Changing a nanobody against an Amblyomma barrier-to-autointegration factor-like protein

A tryptophan in a helix is the largest residue of the site considered here, on a barrier-to-autointegration factor-like protein from Amblyomma. The binder is a nanobody. Every structure and every effect on binding below comes from computation, not experiment.

Target: MWRGAGGSNGSERHHSLGAVAERGSSRSHRVPCKYPCLEKPAMSTTSEKHRNFVSEPMGDKDVTDIAGIDGDLGTRMKDKGFDKAYIVVGKFLVTGRNRDEFIPWLKDVGGANDEQAEACFQCLNEYCREFC

Starting nanobody: EVQLQASGGGFVQPGGSLRLSCAASGADFKVVAPGWFRQAPGKEREFVSAIIVPPEELHYYADSVKGRFTISRDNSKNTVYLQMNSLRAEDTATYYCAWVGYNPSGYVYLYWGQGTQVTVSS

Backbone model:
Amino acid sequence: MWRGAGGSNGSERHHSLGAVAERGSSRSHRVPCKYPCLEKPAMSTTSEKHRNFVSEPMGDKDVTDIAGIDGDLGTRMKDKGFDKAYIVVGKFLVTGRNRDEFIPWLKDVGGANDEQAEACFQCLNEYCREFC
Amino acid sequence: EVQLQASGGGFVQPGGSLRLSCAASGADFKVVAPGWFRQAPGKEREFVSAIIVPPEELHYYADSVKGRFTISRDNSKNTVYLQMNSLRAEDTATYYCAWVGYNPSGYVYLYWGQGTQVTVSS
């Protein structure tokens, strides 16, 4: 029975996301998942922007080349000194690649909404598997 | 070769203070974010504080240390400091300095120093 399981509530999570069923509250309905965070990346719809960013070393790319950071959010981040993608990756690494430290910061520094912050976190997390 | 040398740890009673230092030497890289992490026995390493450098210095702190810890740096010595005041038993951990650097090849790296032990106990 899948309904109750993957929803693990434990602290020994992975990073991160929600779990399943009535616990969790996943997105649409239930995709059974033993380690939700690790299994879910393959189910996400990634944008072309996401795929382009993670496909090569970022160089001097603009902050808006990161998935989730549109022109308006990017402008607000540039006003705070975050104009290059590598600066944002630096912040991501300094937070220990930790969702609970990174996402609140992104919302604070640029006013990102939940969807934008999640897209950015996932993009940077995948980027760093290869290039960090 | 990048080398990070952390120092300043020690034993202190609750309510006391310590100042950690971390000096960087070595490789030609652009410094993005010097900072501090800590790890208590049996726990995962967690963020403590960092400075994001370009173009202005922005100072960041974990919620658990805001108001008690202050990060600063001395550019002429390529050194970052962590002033820890009002120390509590839960601050007991090995403290690691870490520097995020950007190298000429376009990669961003997190470099780690060796840890320095901080013990807060009666």

Residues are numbered sequentially along each chain, not by an antibody scheme. Each trial changes the reference, meaning the best design so far. The first reference is the starting nanobody, which has no reliable modelled placement on the target.

Trial 1. Does the Y102R variant, changed in CDR3, retain less affinity than the reference? Prediction: no, it retains about the same. The binder finds no dependable position with either tyrosine or the positively charged arginine, so there are no contacts to compare. The change is dropped.

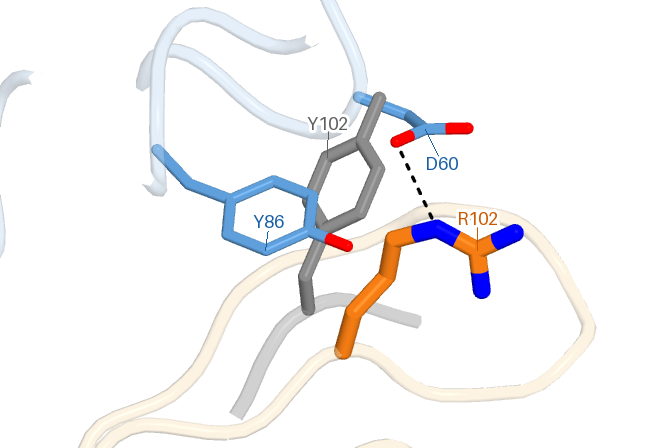
Y102R near target Asp60 and Tyr86, with the old side chain gray, the new one orange and target residues blue. Only one of the repeated predictions is pictured each time, with dashes for its possible hydrogen bonds; the text follows the consensus of the predictions, so the two can differ.

Trial 2. Which direction does binding move with G106Y in CDR3? Prediction: nowhere; it stays roughly flat. The added ring rests against target Gly59, where the reference offers no trustworthy contacts. That brings no clear gain, and the glycine stays.

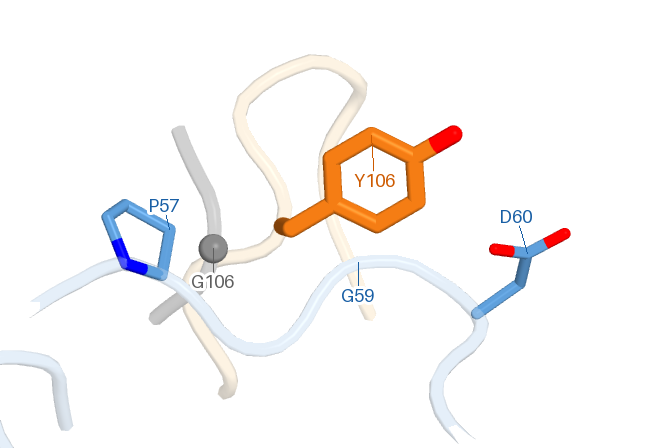
G106Y with target Pro57, Gly59 and Asp60.

Trial 3. What is the expected affinity change for L58M in CDR2? Prediction: none to speak of. One hydrophobic side chain replaces another, and the binder's placement remains uncertain. The leucine stays.

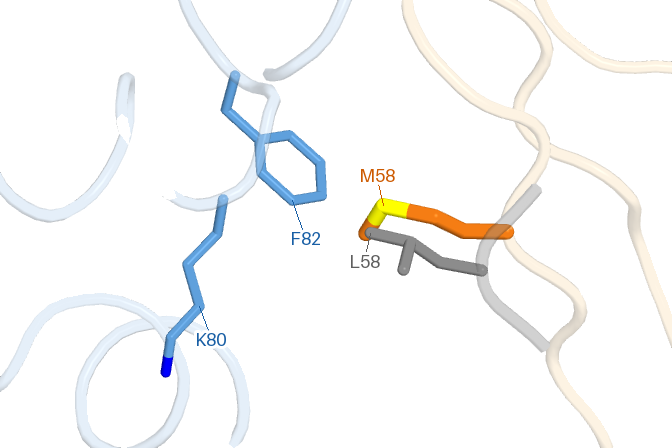
L58M with target Lys80 and Phe82.

Trial 4. Does V100R in CDR3 improve complementarity with the target? Prediction: no, binding worsens. A small hydrophobic residue becomes long and charged, but neither version docks convincingly, so contacts cannot explain the loss. The valine stays.

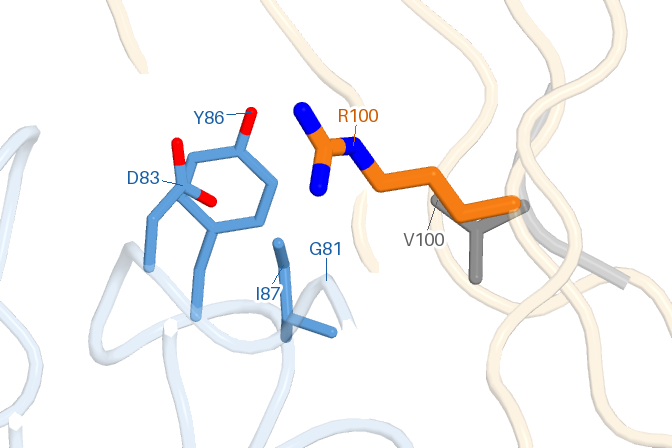
V100R with target Gly81, Asp83, Tyr86 and Ile87.

Trial 5. Would you expect Y107H in CDR3 to destabilise the complex? Prediction: no, the complex is likely stabilised. The previously unsettled binder takes a defined position, with His107 against Pro57 in a target loop. Aromatic rings often stack well on proline, though that alone does not explain why histidine outdoes tyrosine. This variant becomes the reference.

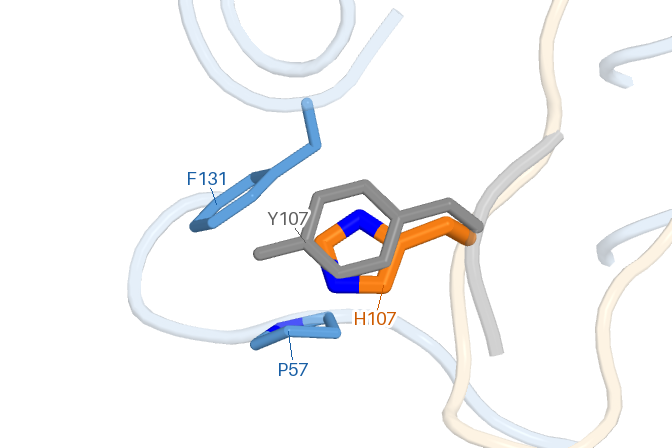
Y107H with target Pro57 and Phe131.

Trial 6. Does the Y102D variant retain less affinity than the reference? Prediction: yes, far less. In the reference, binder Tyr102 hydrogen-bonds to the backbone of target Gly59 and lies against that residue and Tyr86. With aspartate, the binder has no reliable placement. The short acid probably cannot replace those contacts and may be repelled by target Asp60. The change is dropped.

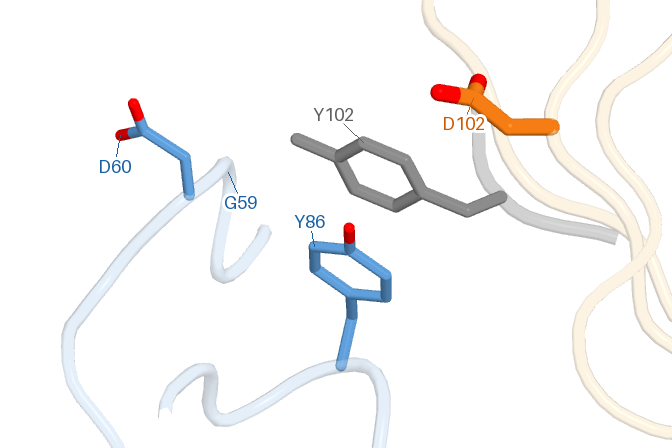
Y102D with target Gly59, Asp60 and Tyr86.

Trial 7. Which direction does binding move with Y109R in CDR3? Prediction: upward. Binder Tyr109 has no lasting contact with the target, whereas Arg109 grazes target Cys132 and the binder shifts. A positive charge may suit this end of the target chain, but so faint a contact leaves the cause uncertain. The new reference carries Y107H/Y109R.

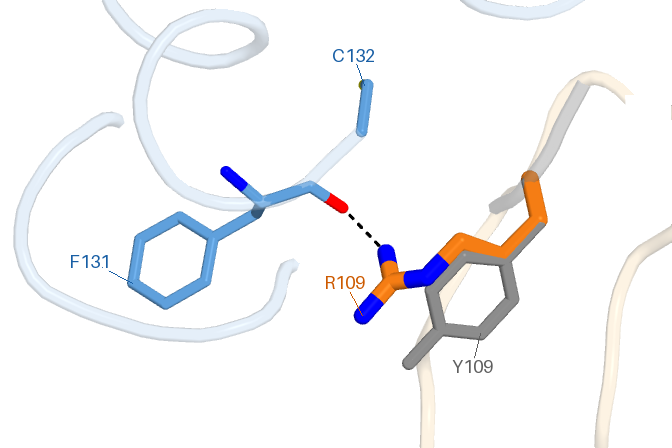
Y109R with target Phe131 and Cys132.

Trial 8. What is the expected affinity change for L58V in CDR2? Prediction: a decrease. Binder Leu58 sits against target Phe82, while Val58 keeps no consistent contact and the binder moves. Valine, one carbon shorter, probably cannot reach the ring. The leucine stays.

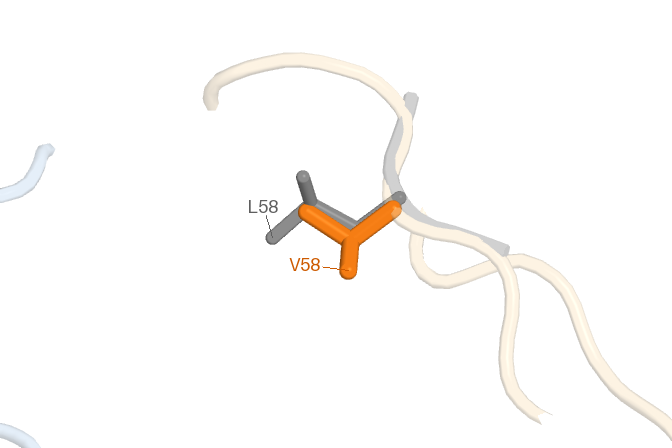
L58V, with no target residue close enough to be drawn.

Trial 9. Does Y102N in CDR3 improve complementarity with the target? Prediction: no, binding worsens. The tyrosine's packing and its hydrogen bond to target Gly59 give way to light contact with target Asp60 and Tyr86. The binder shifts, and its Lys30 loses a hydrogen bond to Tyr86. Asparagine is as short as aspartate but neutral, which suggests that reach matters here as well as charge. The change is dropped.

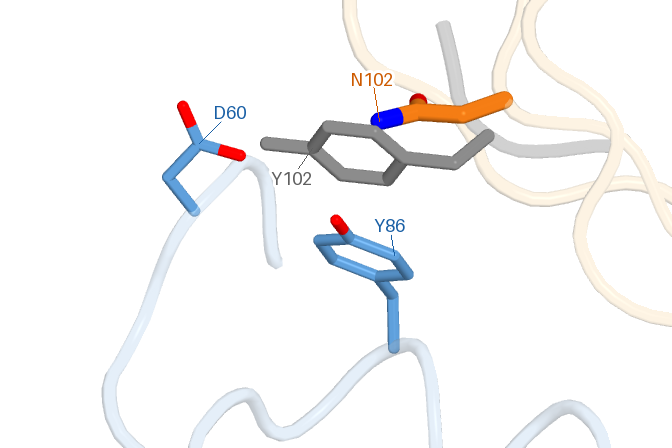
Y102N with target Asp60 and Tyr86.

Trial 10. Would you expect L110A in CDR3 to destabilise the complex? Prediction: yes, it is likely destabilised by a wide margin. Binder Leu110 only brushes target Leu93, yet with alanine the binder no longer docks convincingly. That contact seems too small to explain the loss, so the leucine may also support the shape of CDR3. It stays.

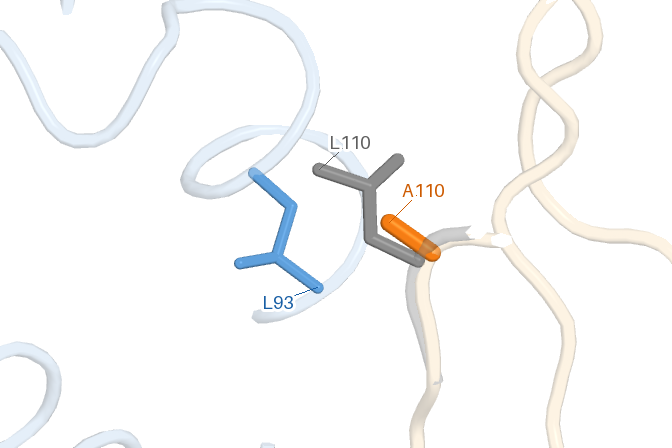
L110A with target Leu93.

Trial 11. Does the G106Q variant, changed in CDR3, retain less affinity than the reference? Prediction: yes, it retains less. Binder Gly106 lightly touches target Pro57, Met58, Gly59 and Tyr127, whereas Gln106 holds no stable contact and the binder shifts. Glycine may allow a close approach in this arrangement, although tyrosine costs nothing in the unsettled starting design. The glycine stays.

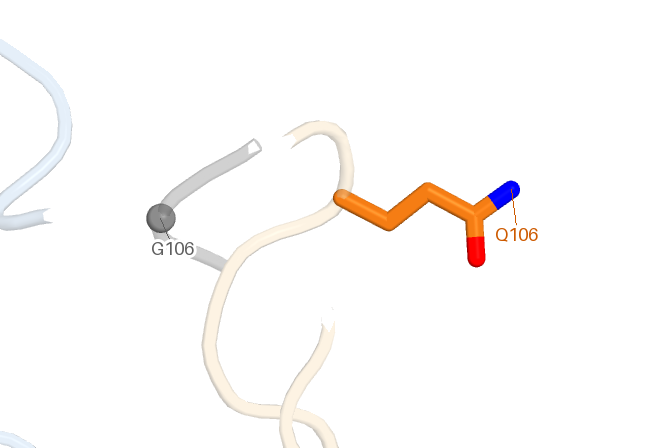
G106Q, with no target residue close enough to be drawn.

Trial 12. Which direction does binding move with Y102R, now alongside Y107H/Y109R? Prediction: sharply upward. Like the tyrosine, Arg102 hydrogen-bonds to the backbone of target Gly59 and lies against Tyr86, and it adds a salt bridge to target Asp60. The binder shifts and gives up the hydrogen bond from its Lys30 to Tyr86. Length combined with positive charge plausibly explains the gain. The same change is neutral in trial 1, so it seems to need a binder that is already positioned. This variant becomes the reference.

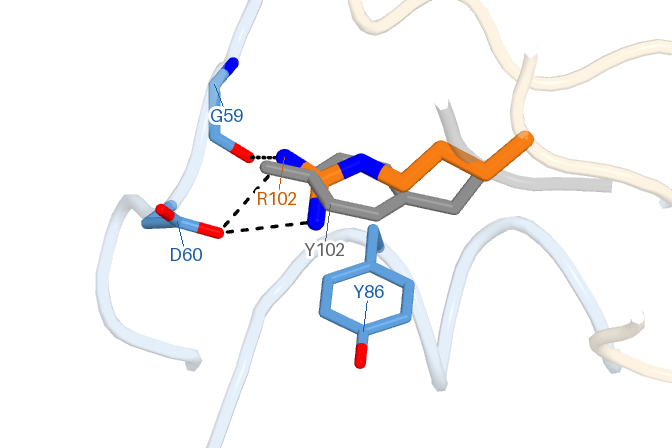
Y102R with target Gly59, Asp60 and Tyr86.

Trial 13. What is the expected affinity change for P34Q in CDR1? Prediction: none to speak of. Proline and glutamine both just skim target Val94, suggesting that this position contributes little. The proline stays.

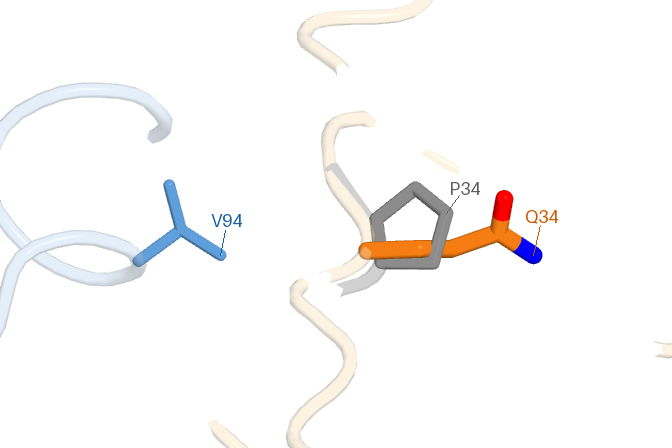
P34Q with target Val94.

Trial 14. Does L58Y in CDR2 improve complementarity with the target? Prediction: no, binding is essentially unchanged. Binder Tyr58 keeps the leucine's contact with target Phe82, and also leans on target Lys80 and hydrogen-bonds to its backbone as the binder shifts. Reaching Phe82 appears to be enough, since the extra contacts bring no clear benefit. The leucine stays.

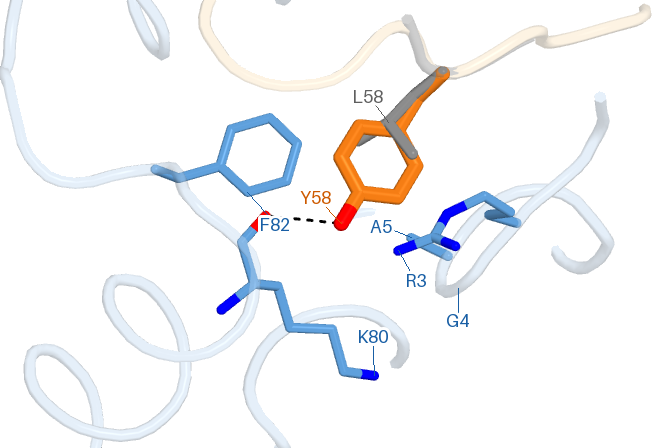
L58Y with target Lys80 and Phe82, along with Arg3, Gly4 and Ala5.

Trial 15. Would you expect I52V in CDR2 to destabilise the complex? Prediction: no, stability likely stays about the same. Either side chain nestles against target Phe82 and Lys91. Elsewhere, binder Phe47 gains contact with target Glu101, and binder Val108 with target Leu93, without a net advantage. The isoleucine stays.

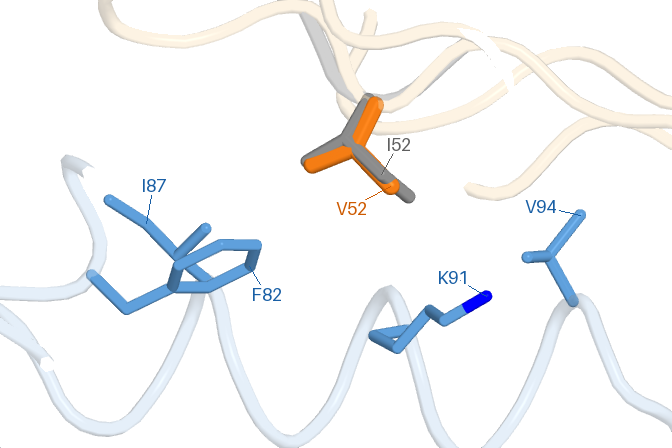
I52V with target Phe82, Ile87, Lys91 and Val94.

The best design overall is that of trial 12, carrying Y102R/Y107H/Y109R. It has a confidently modelled interface and is predicted to bind far better than the start.

Final nanobody: EVQLQASGGGFVQPGGSLRLSCAASGADFKVVAPGWFRQAPGKEREFVSAIIVPPEELHYYADSVKGRFTISRDNSKNTVYLQMNSLRAEDTATYYCAWVGRNPSGHVRLYWGQGTQVTVSS

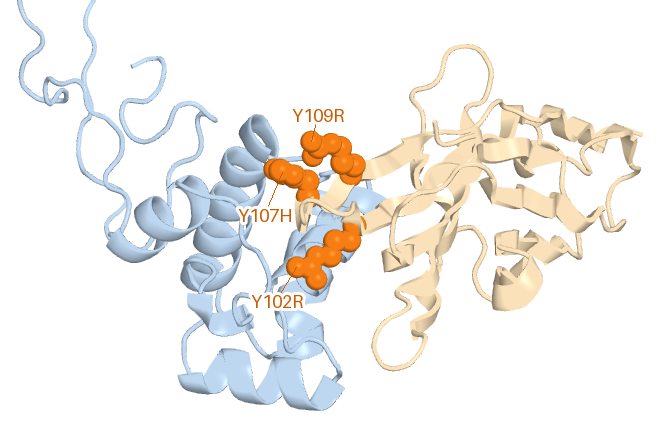
The final complex, with the target pale blue, the binder pale orange and the side chains that differ from the start as orange spheres.

What does this target want from a binder? The predictions favor a long, positive side chain at binder position 102, able to reach target Gly59, Asp60 and Tyr86 together. They also favor histidine at 107 and arginine at 109, near the end of the target chain. In the final model, His107 rests on target Phe131, while Arg109 hydrogen-bonds to that residue's backbone and lies against Cys132.

Much of the remaining interface is hydrophobic. Binder Val100 and Leu110 meet target Leu93, and binder Ala33, Phe37, Ala50 and Val100 gather around target Val94. Binder Tyr60, whose role is untested, hydrogen-bonds to the site's tryptophan, Trp105. Against target Phe82, isoleucine or valine serves at binder position 52, and leucine or tyrosine at 58.

The predictions weigh against short polar or acidic residues at 102, alanine at 110, valine at 58, glutamine at 106 and, at least in the starting design, arginine at 100.